The target was the chaperone NapD from Burkholderiales.

Target sequence: MSGEPQRRGDEIHIAGSLVHARLAEVAQVCAAIATLPNADVVQASVDGRLVVVLEAGSARDIVAVLDEIRNLPGVLNVALVYQHAEPTAAMLEEMTP

Starting minibinder sequence: SNSEEILTFLVILEVAKRFLKRFEKKFKKKGKKSKKAKKKKEEFREFLKNLEEEIEKGIIFDDKSIAKELKDFITILKALR

Predicted complex (target, then binder):
Amino acid sequence: MSGEPQRRGDEIHIAGSLVHARLAEVAQVCAAIATLPNADVVQASVDGRLVVVLEAGSARDIVAVLDEIRNLPGVLNVALVYQHAEPTAAMLEEMTP
Amino acid sequence: SNSEEILTFLVILEVAKRFLKRFEKKFKKKGKKSKKAKKKKEEFREFLKNLEEEIEKGIIFDDKSIAKELKDFITILKALR
């Protein structure tokens, strides 16, 4: 029945970040991000800030992708704006401390 | 003057949309016995759609208040699964 192990497919880590790219290198940065696992550029502003959504099966993978983006040529800054994670443990109270 | 707030809001909105999409995929496999969970998902989907349309019209909201509402709603959906 619905007794699937909570470890498989129950772990959802979704993060949103603002990536500030040098204006002349925005296209290069977008292309590089497109090669990364589980990262999508979904919006871009005229001043070179990119809205990048990350999703992965663990928080560690989210952090790893953010670090890779920070090291891309043309990236000036990466700010994590919002993250939602679903721990699979029996955490029944509000997730926000 | 509010371009940073709009971008922040878009980030939160896109995260919420991605979460709902993943959540719907999981519910599709589990069956449809919880009418409360289905109703809450529809309410959240409608909320996101209206919010996105208002952003497209150039309406700017307080991004901290919206982020809290989105987080709270996602927490409710988790509790209903």

Every structure and binding outcome described here was computed, and none was measured experimentally.

## Trial 1: R18N and R81H

R18, in the binder's first helix, lay against target I14 and V53 and formed salt bridges with D40 and E55. Binder R81, in a loop, had no lasting contact. The variant ranked worse, and the starting design remained the parent sequence. No reliable binding geometry emerged. Asparagine is short and neutral, so lost charge pairing was a plausible cause, although R81H could have contributed.

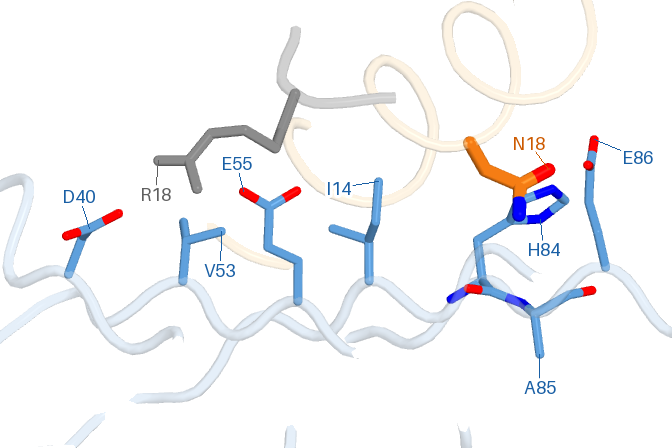
R18N laid onto the earlier pose near target I14, D40, V53 and E55, with the old side chain gray, the new one orange and target residues blue. In every panel, a dashed line is a polar contact in that particular model; the discussion ignores those that don't recur across predictions.

## Trial 2: L10F, F27R and L70I

Binder L10, in the first helix, touched target Q43, while F27 in a loop and L70 in the third helix had no steady partners. The predicted effect was positive, and all three mutations entered the parent sequence. F10 stayed on Q43, R27 grazed target E93, and I70 remained off the target. The binder shifted, bringing its R22, K71 and I74 against target I12, H84 and E86, respectively. This broader contact may explain the gain, which no single mutation could claim.

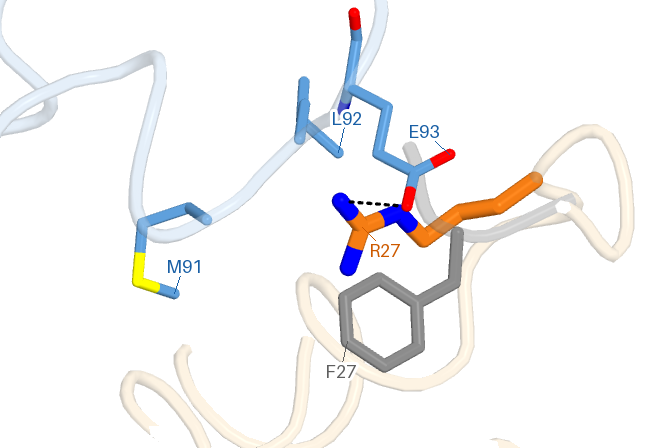
F27R beside target M91, L92 and E93.

## Trial 3: E14L

E14, in the binder's first helix, rested against V42 on a target strand. Leucine there ranked far lower and was discarded. It reached both V42 and V53, but the binder moved, losing its E4 salt bridge and L7 contact with target R49, along with its V11 contact with target L18. A hydrophobic residue beside two valines looked chemically reasonable, yet the local gain apparently cost contacts further along the helix.

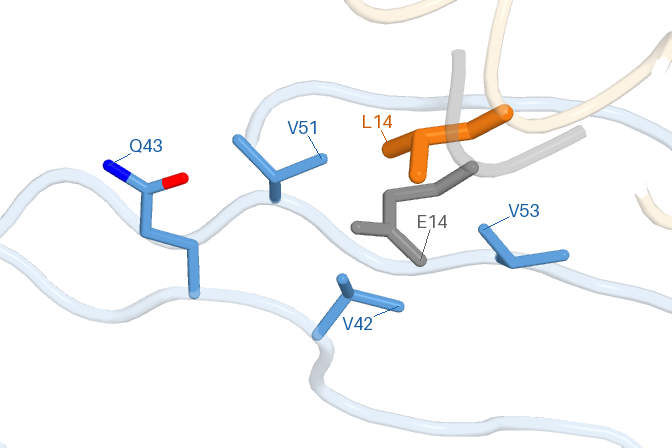
E14L among target V42, Q43, V51 and V53.

## Trial 4: R18L, K28Y and I74R

Binder R18 paired with target D40 and E55, the loop residue K28 formed a salt bridge with target E94, and I74 touched target E86. Together the mutations were predicted to weaken binding greatly, and none was kept. The model could not place the variant with confidence. Leucine retained nonpolar bulk but offered nothing to the acidic pair, and tyrosine removed another positive charge, so both losses may have mattered.

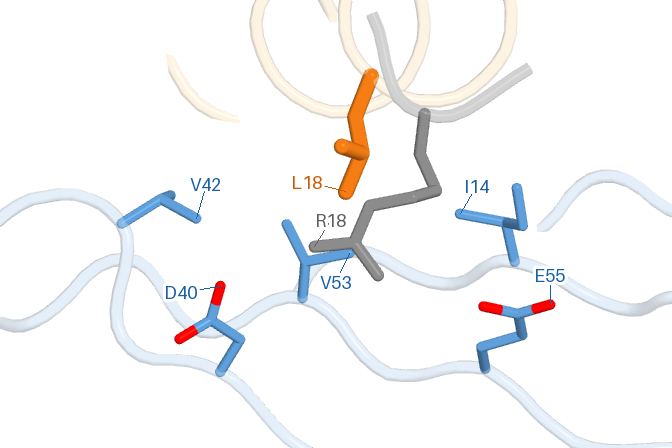
R18L near target I14, D40, V42, V53 and E55.

## Trial 5: V11I and R18F

Binder V11 sat against target G16, L18, V51 and V81, while R18 bridged to D40 and E55. The predicted effect was strongly negative, leaving the parent sequence unchanged. Again the binder's position was uncertain. Phenylalanine could not replace arginine's charge, and isoleucine may have crowded the target's strands, but the two effects could not be separated.

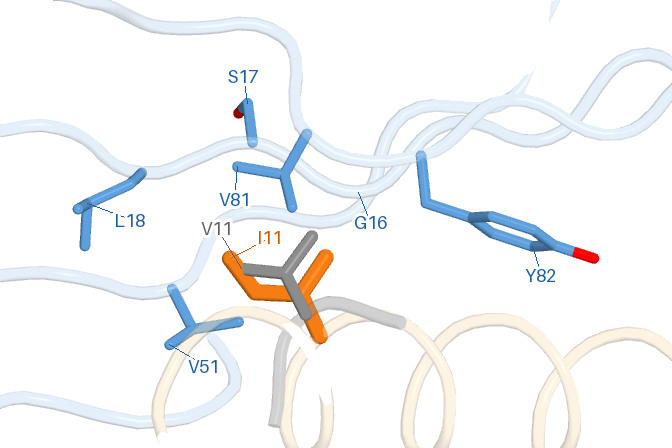
V11I near target G16, L18, V51 and V81.

## Trial 6: F10L, I12S and A67L

Binder F10 contacted target Q43, and I12 and A67 approached target Y82 from the first and third helices. This combination ranked worse and was dropped. L10 touched Q43 and V51, but S12 only brushed V81 and Y82, and L67 had no stable partner. The binder shifted, and its K71, I74 and K78 left target H84 and E86. Poorer nonpolar cover of Y82 may have loosened the third helix.

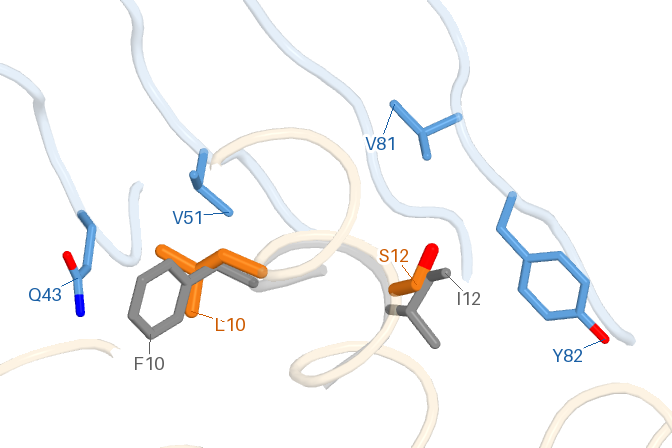
F10L and I12S with target Q43, V51, V81 and Y82.

## Trial 7: I12T, E14K and I74P

Binder I12, E14 and I74 lay against target Y82, V42 and E86, respectively. The set was predicted to be highly deleterious and was not retained. T12 and K14 kept their partners, but P74 lost contact, as did binder K71 and K78. Binder R81 gained a salt bridge with target E86, while E4 lost its bridge to R49. Proline may have distorted the third helix, though the charge reversal at 14 and the more polar residue at 12 were also suspects.

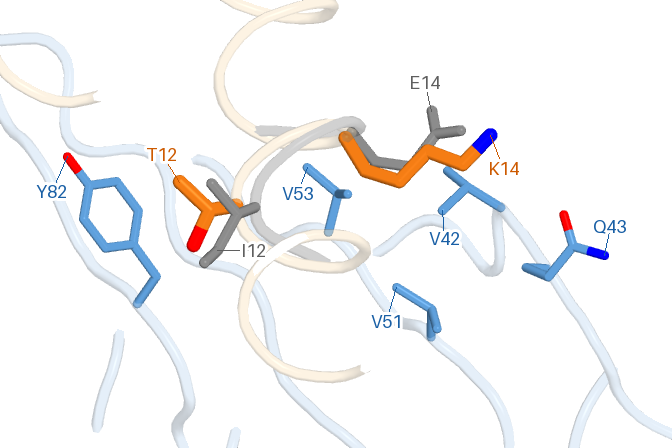
E14K and I12T with target V42, Q43, V53 and Y82.

## Trial 8: L7F, K30S and K78R

Binder L7 touched target L18 and R49, K30 had no regular partner, and K78 lay against target A90 and formed a salt bridge with E86. The variant ranked about the same, so the parent sequence stood. F7 kept leucine's contacts and added target S45, S30 stayed off the target, and R78 reproduced lysine's interactions. The preserved hydrophobic and basic character probably explained the neutral prediction.

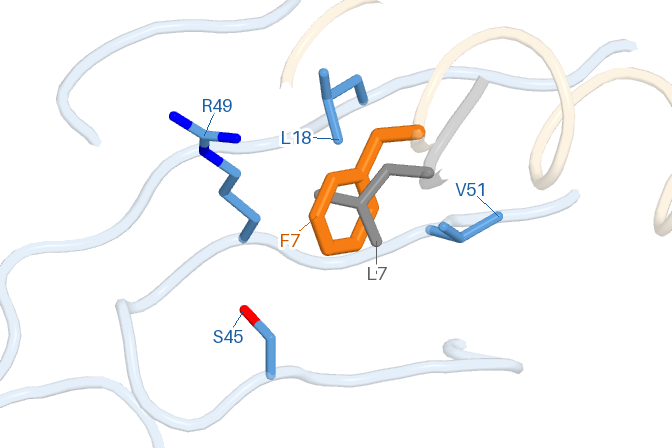
L7F near target L18, S45, R49 and V51.

## Trial 9: K71E and K78R

In the binder's third helix, K71 touched target H84, and K78 contacted E86 and A90. The pair ranked lower and was set aside. In a shifted pose, neither new residue engaged the target steadily, and binder I12 and I74 lost target Y82 and E86. Since R78 had been accommodated in trial 8, E71 was the likelier difficulty, at least with these neighboring residues.

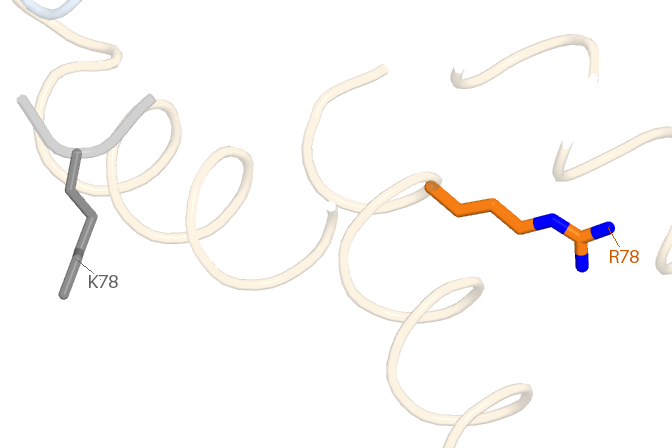
K78R with the old binder laid onto the new pose and no target residue close enough to draw.

## Trial 10: V15I, R18Y and F19I

All three positions lay in the binder's first helix. V15 touched target I14, A15 and Y82, R18 paired with D40 and E55, and F19 contacted I14, H84 and M91. The variant ranked far worse and was discarded. I15 additionally reached target G16, I19 lost M91, and the pose moved. Y18 hydrogen-bonded to E55, but this was probably a poor substitute for the salt bridges. Extra bulk at 15 or altered branching at 19 may have added to the cost.

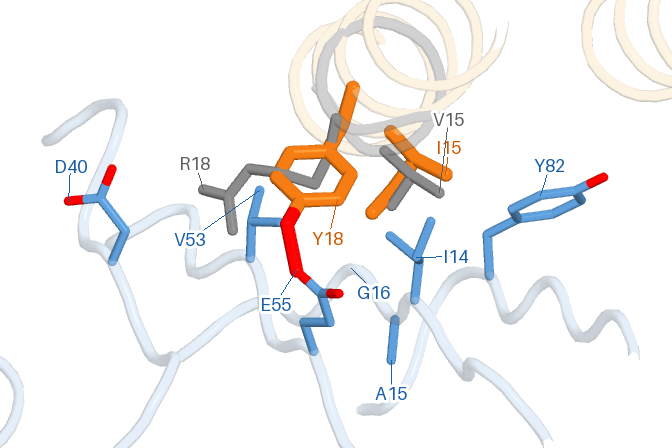
R18Y and V15I with target I14, A15, G16, D40, E55 and Y82.

## Trial 11: T8M and V11A

Binder T8 only skimmed target L18 and V81, whereas V11 contacted G16, L18, V51 and V81. These mutations were predicted to strengthen binding, and both joined the parent sequence. M8 settled against V81, and A11 retained G16 and V81. Binder E14 gained target V53, although E4 lost its salt bridge to R49 and K71 left H84. Alanine may have let the helix sit closer over glycine while flexible methionine supplied nonpolar contact nearby, but neither was tested alone.

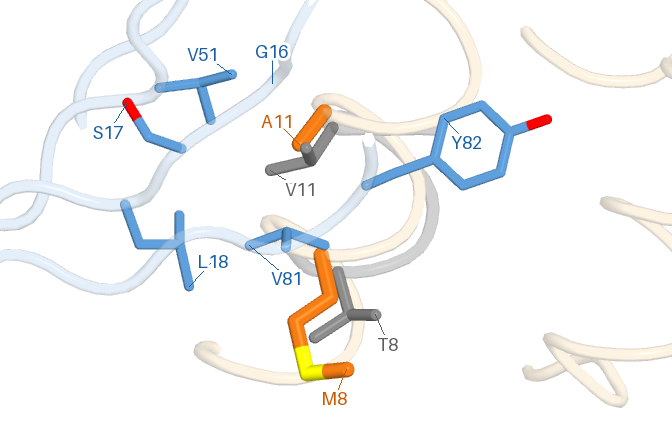
V11A and T8M near target G16, L18, V51 and V81.

## Trial 12: F19L, A67I and K71E

Binder F19 contacted target I14, H84, E86 and M91, A67 touched Y82, and K71 made only marginal contact with H84. The variant ranked higher and became the parent sequence. L19 retained just I14 and H84. Binder I67, I70 and E71 all lay against target Y82, and E71 hydrogen-bonded to both Y82 and H84. The contrast with trial 9 suggested that glutamate needed suitable surroundings, perhaps provided by I67 or L19, to reach these partners.

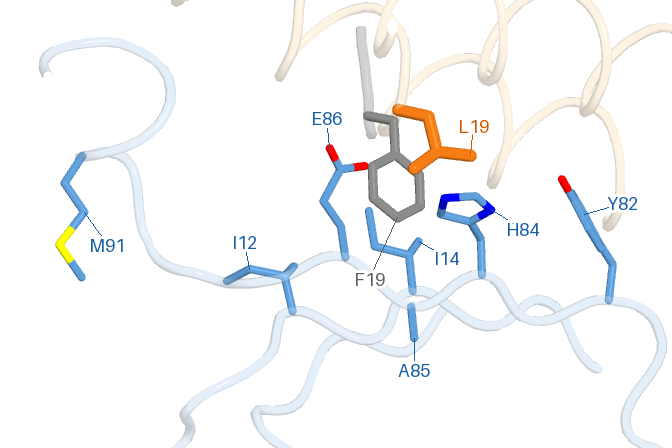
F19L near target I14, H84, E86 and M91.

## Trial 13: I67F

I67, in the binder's third helix, rested on target Y82. The predicted effect of phenylalanine was negative, so isoleucine stayed. F67 still touched Y82, but binder E71 no longer lay against that tyrosine, and R81 lost its close contact with target E93. The larger, rigid ring may have disturbed the fit of its neighbors.

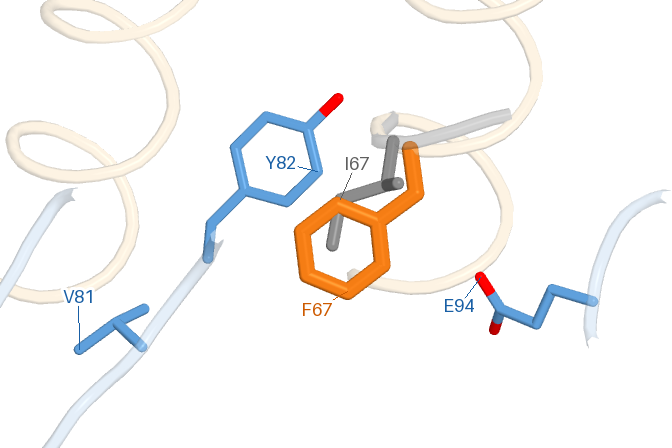
I67F with the old binder laid onto the new pose, showing target V81, Y82 and E94.

## Trial 14: K78R

By this stage, binder K78 made only glancing contact with target E86. Arginine was predicted to be beneficial and was carried forward. R78 formed a salt bridge with E86, while binder R22, F23 and R81 gained contacts with target M91, E86 and A90, respectively. Its longer reach probably restored a pairing that lysine no longer made. In trials 8 and 9, the parent's lysine had already formed that bridge, leaving less to gain.

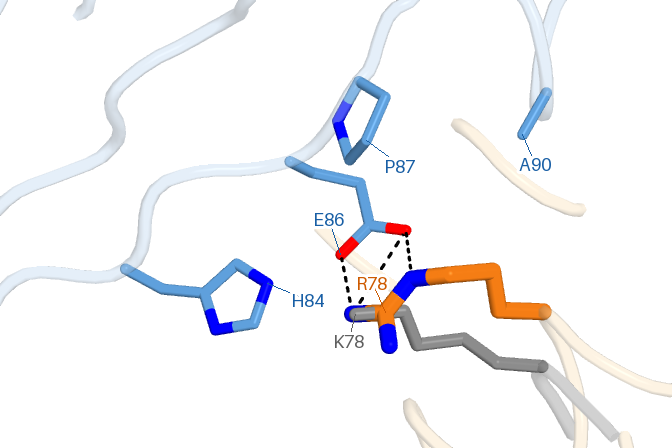
K78R near target H84, E86, P87 and A90.

## Trial 15: R22L, F23Y and I74L

Binder R22 touched target I12 and M91 and formed a salt bridge with E55. F23 lay against target E86 and M91, and I74 against H84. The predicted effect was strongly negative, and the mutations were rejected. L22 contacted I12 and E86 but could not pair with E55. Y23 hydrogen-bonded to E86 and lost M91, while L74 disengaged. The binder shifted, and its E4 left target R49, suggesting disruption well beyond the mutated sites.

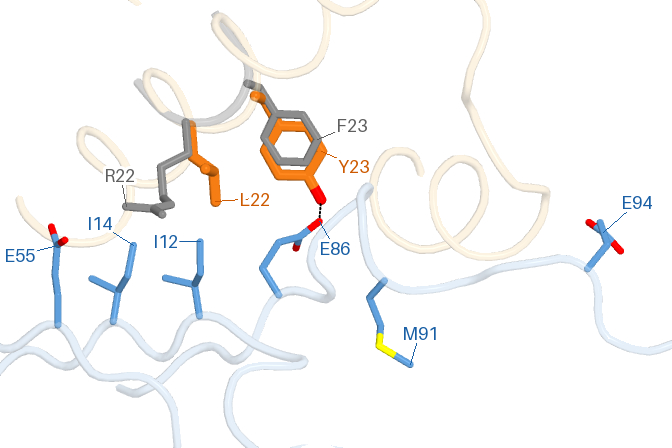
R22L and F23Y with target I12, E55, E86 and M91.

## Trial 16: V15L, L19I and K28R

Binder V15 contacted target I14, A15 and Y82, L19 touched I14 and H84, and K28 hydrogen-bonded to the backbone of E93. This variant ranked far lower and was not kept. L15 added G16, I19 lost I14, and R28 had no steady partner. Binder I12 also lost target Y82. As in trial 10, a larger residue at 15 accompanied isoleucine at 19, and either may have spoiled the fit against the strands.

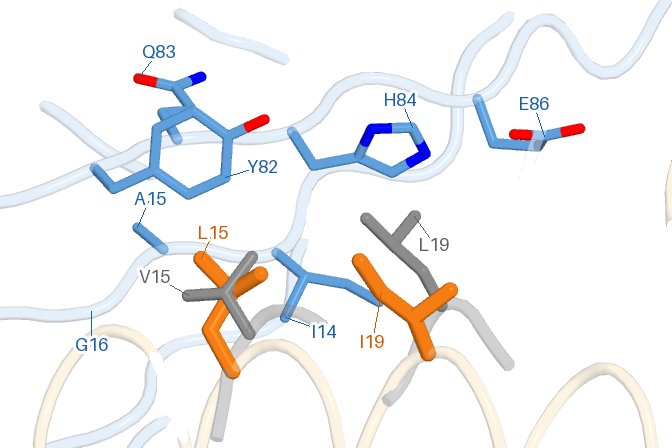
V15L and L19I near target I14, A15, G16, Y82 and H84.

## Trial 17: F23Y and I74L

Binder F23 lay against target E86 and M91, and I74 touched H84. With R22 left intact, the pair was predicted to weaken binding greatly, and the parent sequence was retained. Y23 again gained a hydrogen bond to E86 and lost M91, and L74 again disengaged. The pose shifted, costing binder I67 its contact and E71 its hydrogen bond with target Y82. Thus R22L was not needed for a large loss, though the blame could not be divided between these two mutations.

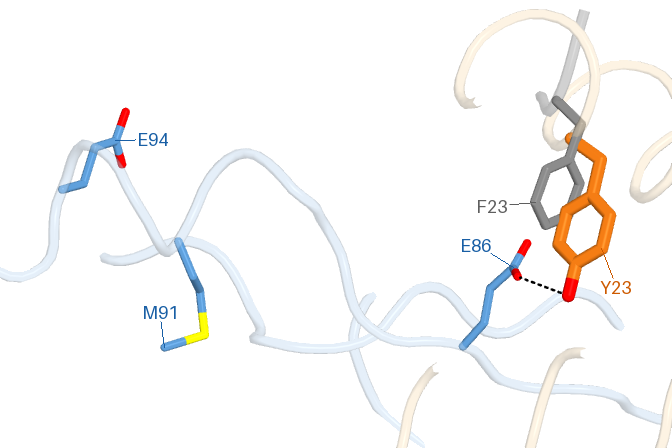
F23Y near target E86, M91 and E94.

## What the predictions favored

The best design came from trial 14 and ranked far better than the start, with a confidently modelled interface. It carried T8M, L10F, V11A, F19L, F27R, A67I, L70I, K71E and K78R.

Final sequence: SNSEEILMFFAILEVAKRLLKRFEKKRKKKGKKSKKAKKKKEEFREFLKNLEEEIEKGIIFDDKSIIKEIEDFITILRALR

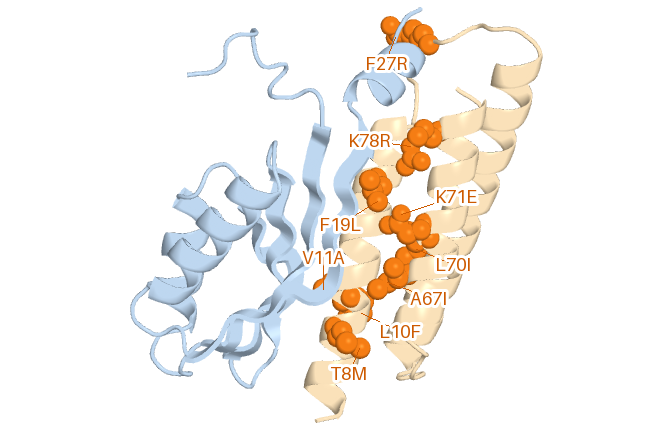
The final complex, with the target pale blue, the binder pale orange and side chains that differ from the start as orange spheres.

The predictions favored a first helix fitted closely against NapD's strands, with nonpolar side chains at binder positions 7, 8, 10, 12 and 19, and small ones at 11 and 15 over the target's I14 to G16 stretch. Binder R18 paired with target D40 and E55, and every variant replacing it ranked lower, although each carried other mutations. Binder R22 and E4 added salt bridges to target E55 and R49, while F23 covered M91.

On the third helix, the favored arrangement placed isoleucines at 67, 70 and 74 against target Y82 and H84, glutamate at 71 to hydrogen-bond with both, and arginine at 78 to reach E86. The last two choices appeared to depend on their surroundings.

The clearest mutations to avoid were E14L and I67F, each predicted to be deleterious alone. Combinations that enlarged binder positions 11 or 15, made 12 polar, put isoleucine at 19 or tyrosine at 23, or replaced I74 were also disfavored. Across these predictions, an added local contact seldom helped when the rest of the binder lost its fit.